Designing a minibinder against a Wohlfahrtiimonas STAS domain

A lone tryptophan sits near the end of the target chain, in a mostly helical site that mixes nonpolar, polar and charged side chains. The target is a STAS domain-containing protein from Wohlfahrtiimonas, possibly just one domain of it, and the binder is a 63-residue minibinder. All structures and binding effects described here are computed, not measured at the bench.

Target sequence: MSDCLKATGQGVYQLIGEFNKFTIPEYDRVIRTAFKNEAPSLLSLNAVSRCDSAFVALLISYKHDYPSLALDAIPEQLSKLLMLYNVANWFTH

Starting binder: MSEKVKKEVEFILKYPKKYLKAVAKLLPPKLAKGIIAGIAKSKDLSPEDIKEVADAVYKEVNK

Predicted starting complex, target first:
């Protein structure tokens, strides 16, 4: 069982690990289950070790479902992808 | 369409369909296809294969 998510309370979550097309299906199930129990307001990404365009697609879907969602501690690699896809400002405070 | 391309299209469409639909709904086609191409990127697929995957996935999620 992967430890891809840590809830810190008040809609604040930490995502943990490597997010790619192979890991996301199981991680998404765990994460969405938690989100249904307590809607997210902030996701901390300081523990995300690797991420790619599959992760960007995942985050866009979370923003669609939870319009007030923001990100914290965005890795530089992810920040570049968000800018490339013109969605970086969607996730600011 | 080659068998490698078909398999990658099926893989991407099997999981996670919901977030690709959000990508296609919320972004212009060029950016949405760019994200899908980024997902399809692999050592086993040529740039032409990757474009073919992105076009096919985009068309399917927009039905």
């Amino acid at each position: 069982m992967s430890d891809c998510l840590k809830a810190t309370g008040q809609g604040v979550y930490q995502l943990i690990g490597e997010f790619n097309k192979f890991t996301i299906p199981e991680y998404d199930r765990v994460i969405r289950t938690a989100f249904k129990n307590e809607a997210p307001s902030l996701l901390s990404l300081n523990a995300v070790s690797r991420c790619d365009s599959a992760f960007v697609a995942l985050l866009i879907s979370y923003k669609h479902d939870y319009p007030s969602l923001a990100l914290d501690a965005i890795p530089e690699q992810l920040s570049k992808l968000l800018m490339l896809y013109n969605v970086a400002n969607w996730f600011t405070h | 369409m080659s068998e490698k391309v078909k398999k990658e299209v099926e893989f991407i469409l099997k999981y996670p369909k919901k977030y690709l639909k959000a990508v296609a709904k919320l972004l212009p086609p060029k950016l949405a296809k760019g994200i899908i191409a980024g997902i399809a990127k692999s050592k086993d697929l040529s740039p032409e294969d990757i474009k073919e995957v992105a076009d096919a996935v985009y068309k399917e999620v927009n039905k």

Each mutant carries edits to the binder and is compared with the parent sequence, the best design so far. Edits are carried forward only where stated.

Does p.Ala22Gln/p.Val23Trp/p.Leu27Ile hurt or help binding? It is predicted to hurt. In binder helix 1, Gln22 keeps alanine's contact with target His64 but loses Ser61. Binder Trp23 still meets target Ala57 and Ile60, and the binder's loop residue Ile27 still meets target Trp90. The added bulk finds no new partners, which may mean crowding.

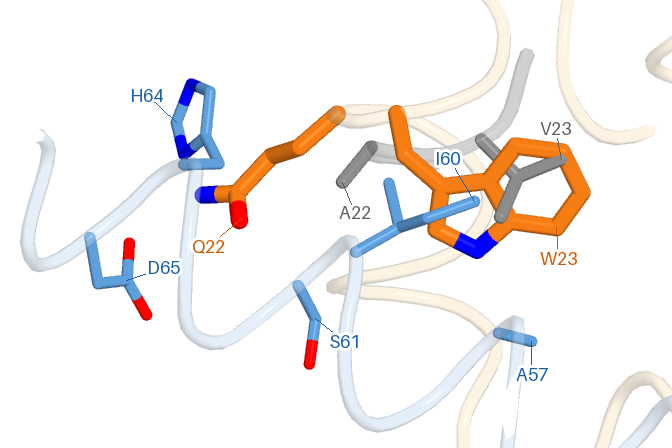
Edits p.Ala22Gln/p.Val23Trp, with old side chains gray, new ones orange, and target Ala57, Ile60, Ser61 and His64 blue. The close-ups each come from a single predicted structure, whose polar contacts are dashed; the text follows the consensus of the predictions, so the two can differ.

Would p.Phe11Ile/p.Val23Ile/p.Ile35Met disrupt binding? Yes, modelled binding is disrupted. In binder helix 2, Met35 adds target Val56 and Ile60, while binder Ile23 keeps valine's partners. Binder Ile11, however, loses the aromatic ring's hold on target Lys21 and Phe22, a plausible source of the decline.

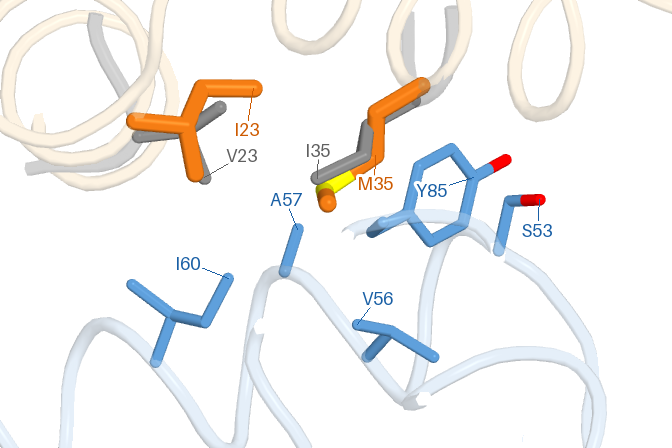
Edits p.Val23Ile/p.Ile35Met with target Val56, Ala57, Ile60 and Tyr85.

How does p.Glu3Lys rate as a change to binding? Most likely neutral, by prediction. Neither side chain at this helix 1 position steadily touches the target, which may be why reversing the charge matters little.

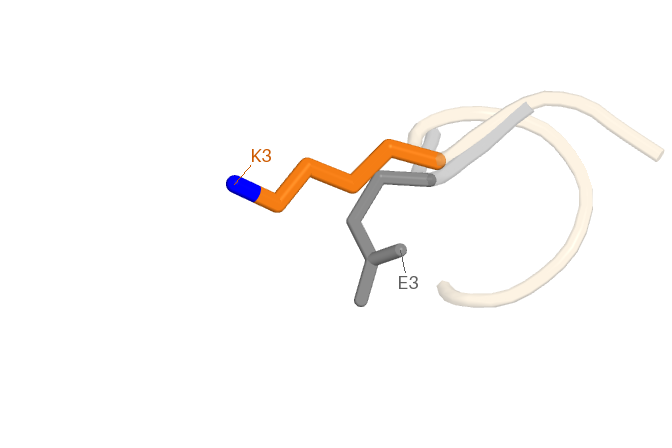
Edit p.Glu3Lys, with no target residue near enough to draw.

Does the p.Tyr19Gln mutant bind more tightly than the parent sequence? No, it is expected to bind about as tightly. In binder helix 1, Tyr19 rests against target Ala57 and Leu58. Glutamine keeps Leu58, adds target Ser61 and hydrogen bonds to target Asp28, apparently an even trade.

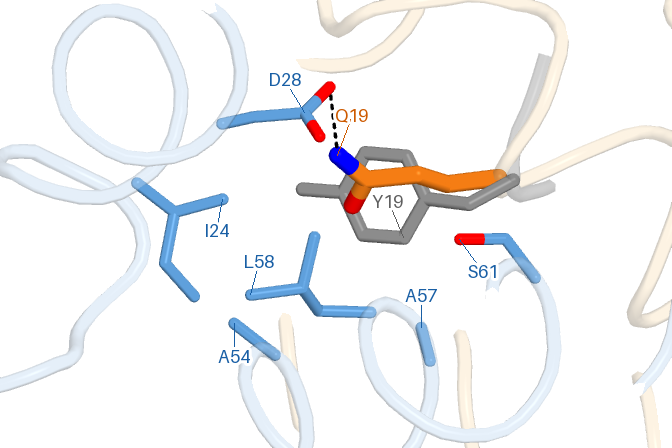
Edit p.Tyr19Gln with target Asp28, Ala57, Leu58 and Ser61.

Does p.Pro16Asn hurt or help binding? It is predicted to help, and this mutant becomes the parent sequence. Proline has no steady target contact, and asparagine only grazes target Lys21. Elsewhere, binder Tyr19 gains target Asp28, binder Lys18 nears the like-charged target Arg32, and binder Ile35 loses target Ala57. These mixed shifts do not explain the gain, but removing proline may let helix 1 sit more comfortably.

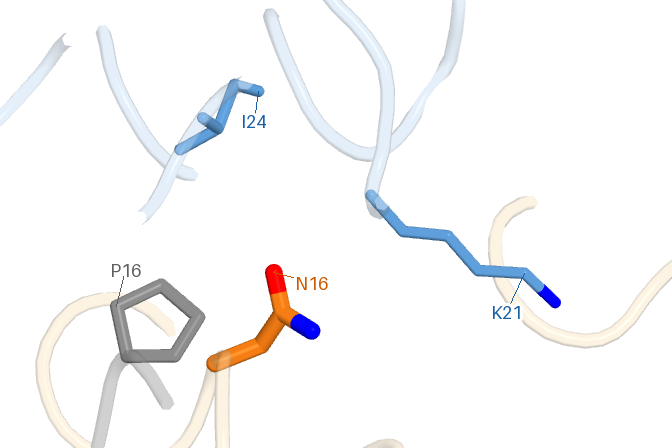
Edit p.Pro16Asn with target Lys21 and Ile24.

Would p.Glu8Phe/p.Lys18Ile/p.Gly34Ile disrupt binding? Yes, predicted binding suffers badly. Helix 1 loses two salt bridges, binder Glu8 to target Lys21 and binder Lys18 to target Asp28. In helix 2, binder Ile34 leans on target Tyr85 in place of glycine's backbone hydrogen bond, and binder Leu31 loses that tyrosine. Nonpolar side chains cannot replace charge pairs, though each edit's share is unknown.

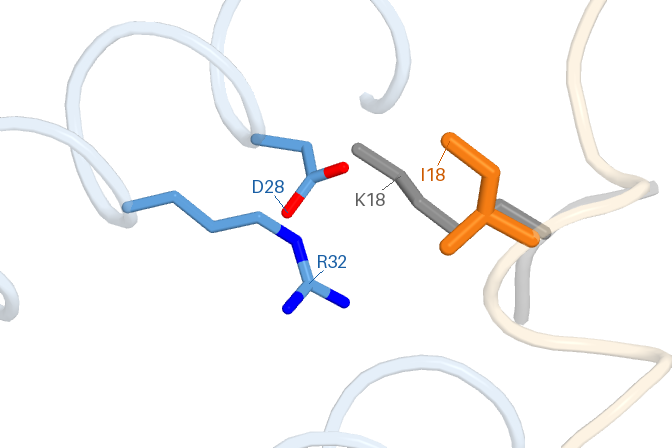
Edit p.Lys18Ile with target Asp28 and Arg32.

How does p.Gly34Ala rate as a change to binding? The prediction is most likely neutral. The backbone hydrogen bond to target Tyr85 gives way to alanine's packing against the same residue, so a methyl group seems to fit.

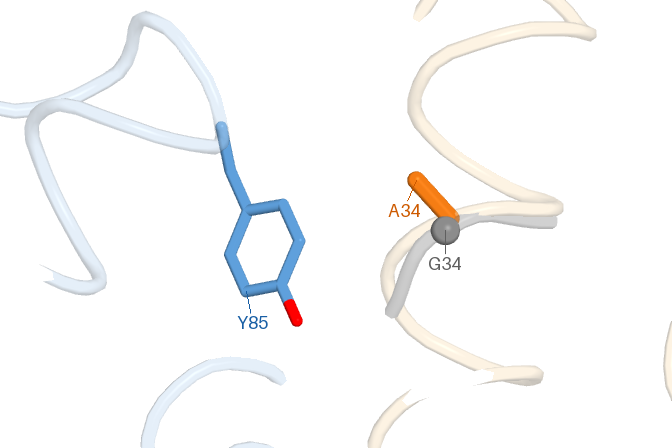
Edit p.Gly34Ala with target Tyr85.

Does the p.Phe11Ile/p.Tyr19Ile/p.Leu27Glu mutant bind more tightly than the parent sequence? No, less tightly, as modelled. Binder Ile11 again lets go of target Lys21 and Phe22, and binder Ile19 loses target Ile24 and Asp28. In the binder's loop, Glu27 gives up target Val87 and Trp90, a nonpolar patch probably ill suited to a charge.

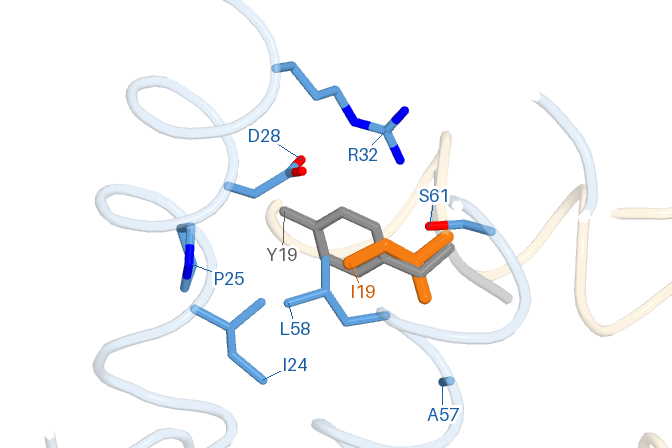
Edit p.Tyr19Ile with target Ile24, Asp28, Ala57, Leu58 and Ser61.

Does p.Tyr19Arg hurt or help binding? Neither, according to the prediction. Arginine loses target Ala57 but still lies along Ile24, Leu58 and Ser61, and replaces tyrosine's hydrogen bond to target Asp28 with a salt bridge. Its long stem and charged tip appear to stand in for the ring and hydroxyl.

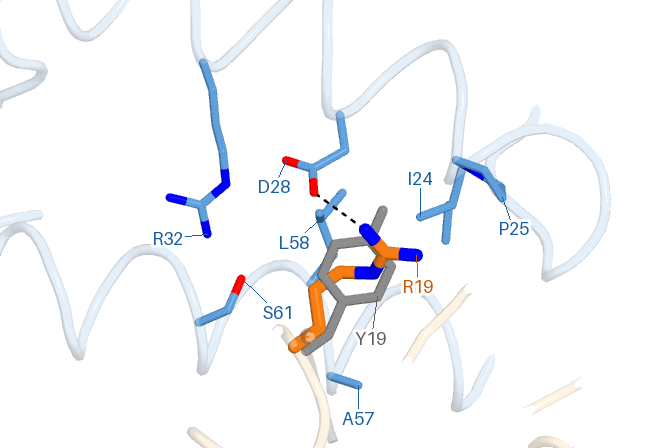
Edit p.Tyr19Arg with target Ile24, Asp28, Leu58 and Ser61.

Would p.Leu27Gln disrupt binding? Yes, computed binding is disrupted. The binder's leucine nestles against target Val87 and Trp90, whereas glutamine leaves both and hydrogen bonds to the backbone of target Tyr85. This single edit suggests that a polar bond does not repay the lost hydrophobic contact.

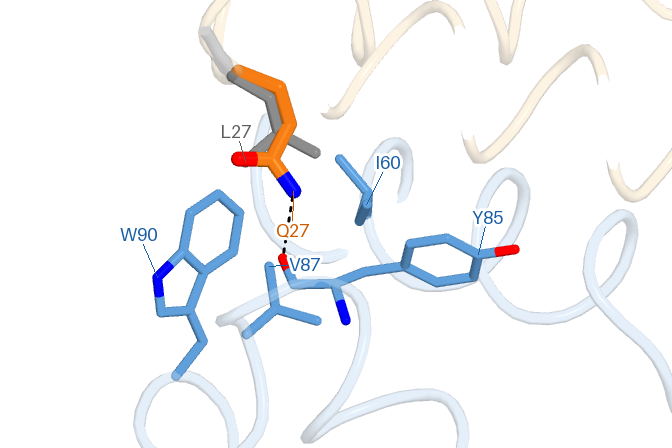
Edit p.Leu27Gln with target Tyr85, Val87 and Trp90.

How does p.Tyr19Pro rate as a change to binding? Neutral, most likely, in the model. Proline retains only target Ala57 and Leu58, losing Ile24, Asp28 and Ser61. Proline also tends to strain a helix, and the contacts do not explain why it is tolerated.

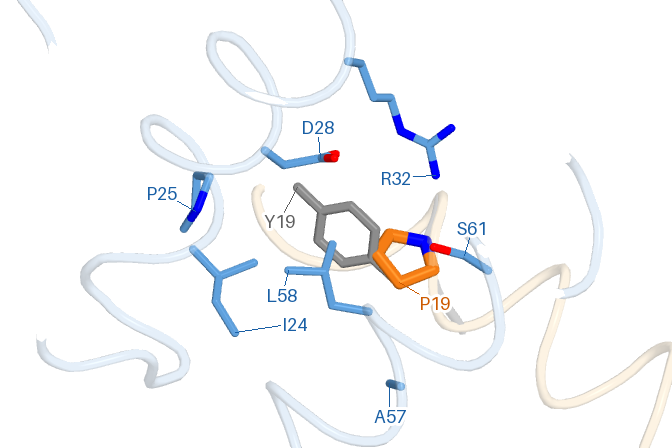
Edit p.Tyr19Pro with target Ile24, Asp28, Ala57 and Leu58.

Does the p.Leu27Ala/p.Ile35Val/p.Gly38Ser mutant bind more tightly than the parent sequence? No, it is predicted to bind far less tightly. Binder Ala27 no longer reaches target Val87 and Trp90. Binder Val35 still touches target Tyr85, but binder Gly34 loses its hydrogen bond there. In helix 2, binder Gly38 only skims target Ser53 and Tyr85, and serine's new hydrogen bond to Ser53 does not rescue the combination.

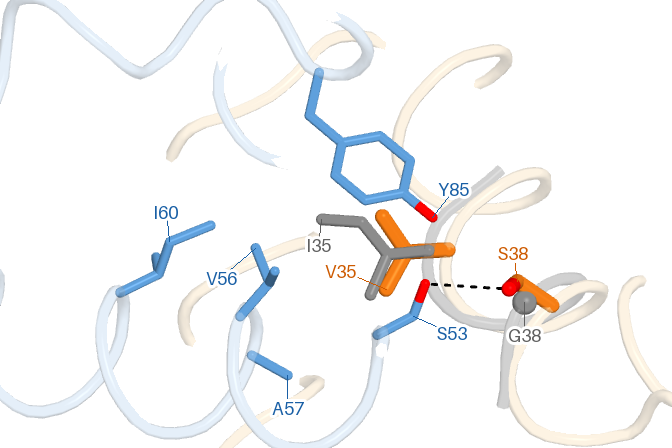
Edits p.Ile35Val/p.Gly38Ser with target Ser53, Ala57 and Tyr85.

Does p.Leu26Arg/p.Ile35Phe/p.Gly38Gln hurt or help binding? It is predicted to hurt greatly. The binder cannot be placed reliably, so its new contacts are unknown. Arginine replaces a helix 1 leucine that lies against target His64 and Trp90, and the two larger helix 2 residues may crowd target Tyr85.

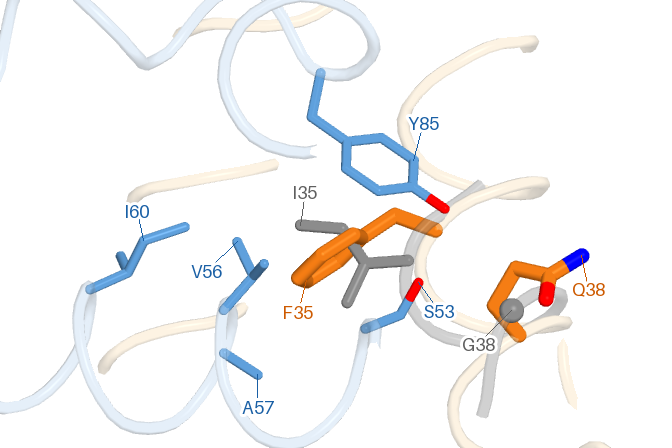
Edits p.Ile35Phe/p.Gly38Gln with target Ser53, Val56, Ile60 and Tyr85.

Would p.Tyr15His/p.Pro29Ala/p.Gly34Ala disrupt binding? No, it enhances predicted binding, and all three edits join the parent sequence. In helix 1, binder His15 keeps tyrosine's contact with target Pro25. Binder position 29 has no steady contact before or after, and binder Ala34 again trades a hydrogen bond for packing against target Tyr85. That edit is neutral alone, and the contacts leave the gain unexplained, though the two alanines might steady helix 2.

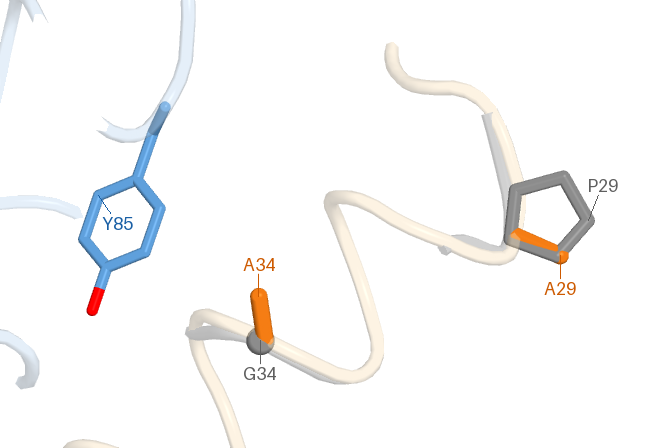
Edits p.Pro29Ala/p.Gly34Ala with target Tyr85.

How does p.Glu10Lys/p.Ala22Val/p.Lys51Ala rate as a change to binding? Most likely harmful, by prediction. Binder Val22 meets target Ser61 and His64 just as alanine does, while binder positions 10 (helix 1) and 51 (helix 3) remain without steady contacts. No lost contact explains the result, but branched valine may suit this helical spot poorly.

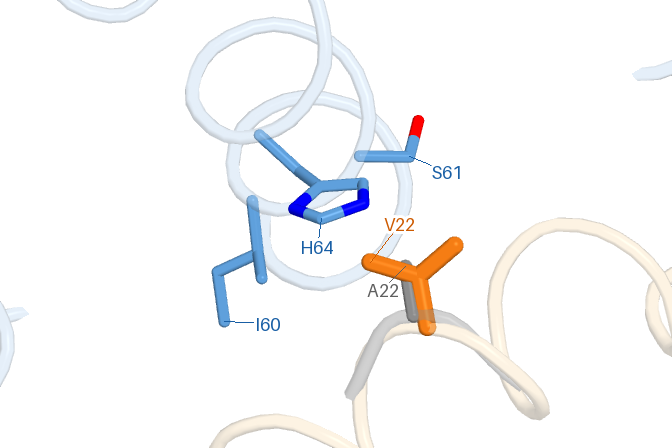
Edit p.Ala22Val with target Ile60, Ser61 and His64.

Does the p.Ala22Val/p.Lys41Tyr/p.Lys51Ala mutant bind more tightly than the parent sequence? No, less tightly, as computed. Binder Val22 keeps the same partners, and Tyr41, in a binder loop, adds only a glancing touch on target Lys21. Suspicion falls on valine again, but p.Lys51Ala accompanies it both times, so the two cannot be separated.

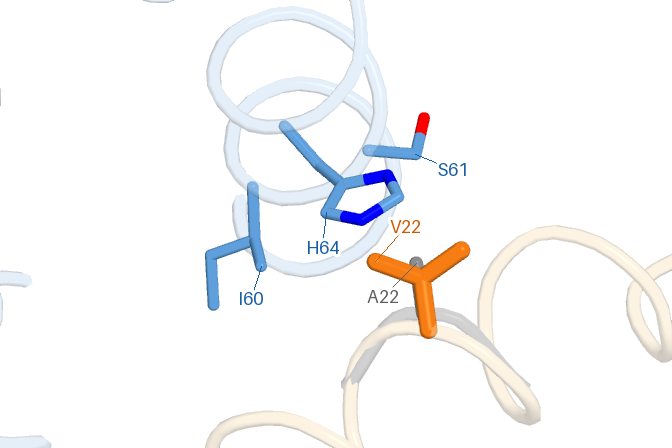
Edit p.Ala22Val beside target Ile60, Ser61 and His64.

Does p.Phe11Gln/p.His15Leu/p.Leu27Lys hurt or help binding? It is expected to hurt severely, and no trustworthy arrangement of the complex emerges. The replaced residues cover target Lys21 and Phe22, Pro25, and Val87 and Trp90, respectively. Making two of these hydrophobic footholds polar at once may be too much.

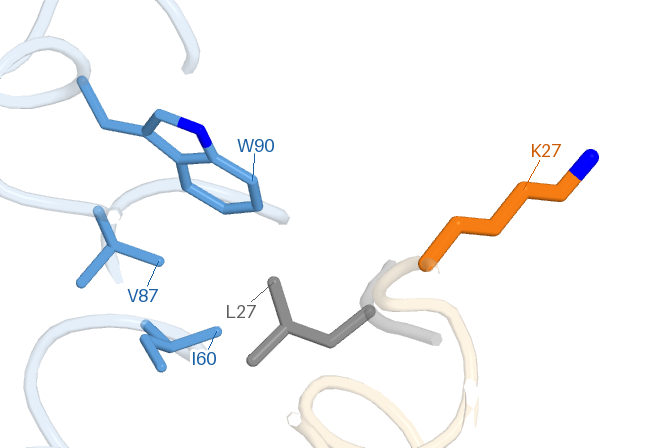
Edit p.Leu27Lys with target Ile60, Val87 and Trp90.

Would p.Gly38Thr disrupt binding? Yes, predicted binding falls sharply. Threonine presses on target Ser53 and hydrogen bonds to Tyr85, both of which glycine merely brushes. Yet binder Ala34 loses target Tyr85, and binder Lys18 loses its salt bridge to target Asp28. A side chain here probably wedges the binder out of position.

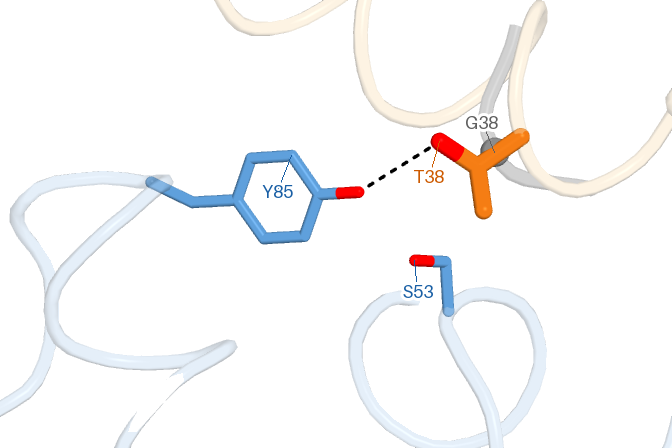
Edit p.Gly38Thr with target Ser53 and Tyr85.

The best design overall carries p.Tyr15His/p.Pro16Asn/p.Pro29Ala/p.Gly34Ala and is predicted to bind far better than the starting binder.

Final binder: MSEKVKKEVEFILKHNKKYLKAVAKLLPAKLAKAIIAGIAKSKDLSPEDIKEVADAVYKEVNK

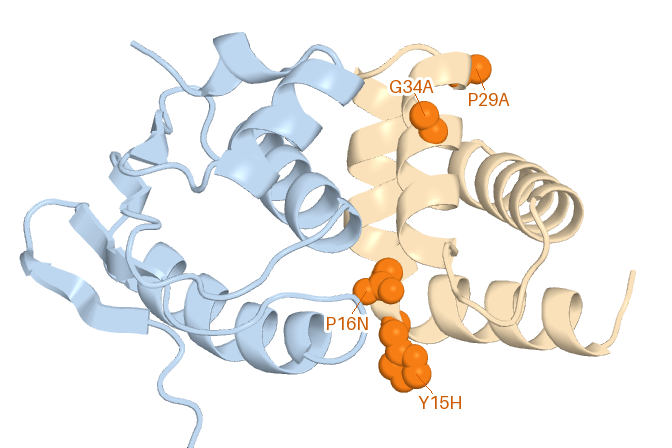
The final complex, with the target pale blue, the binder pale orange and side chains that differ from the start as orange spheres.

Against this target, the predictions favor a binder that keeps its hydrophobic contacts and stays small where it approaches closely. The clearest preferences are binder Leu27, against target Val87 and Trp90, and binder Gly38, beside target Ser53 and Tyr85. Combined edits suggest, less firmly, keeping binder Phe11 on target Lys21 and Phe22, compact binder Ala22 and Val23 along the target helix from Ala57 to His64, and the salt bridges from binder Glu8 and Lys18. Nonpolar residues round out the modelled interface: binder Leu26 on target His64 and Trp90, binder Leu31, Ala34 and Ile35 around target Tyr85, and binder Ile39 on target Lys21, Ser53 and Ala54.

Within the binder, the predictions also favor asparagine over proline at 16, and His15, Ala29 and Ala34 as a set, while position 19 accepts quite different side chains despite its broad contacts. They argue against polar or charged residues at 27 and added bulk at 38, even when these bring a new hydrogen bond.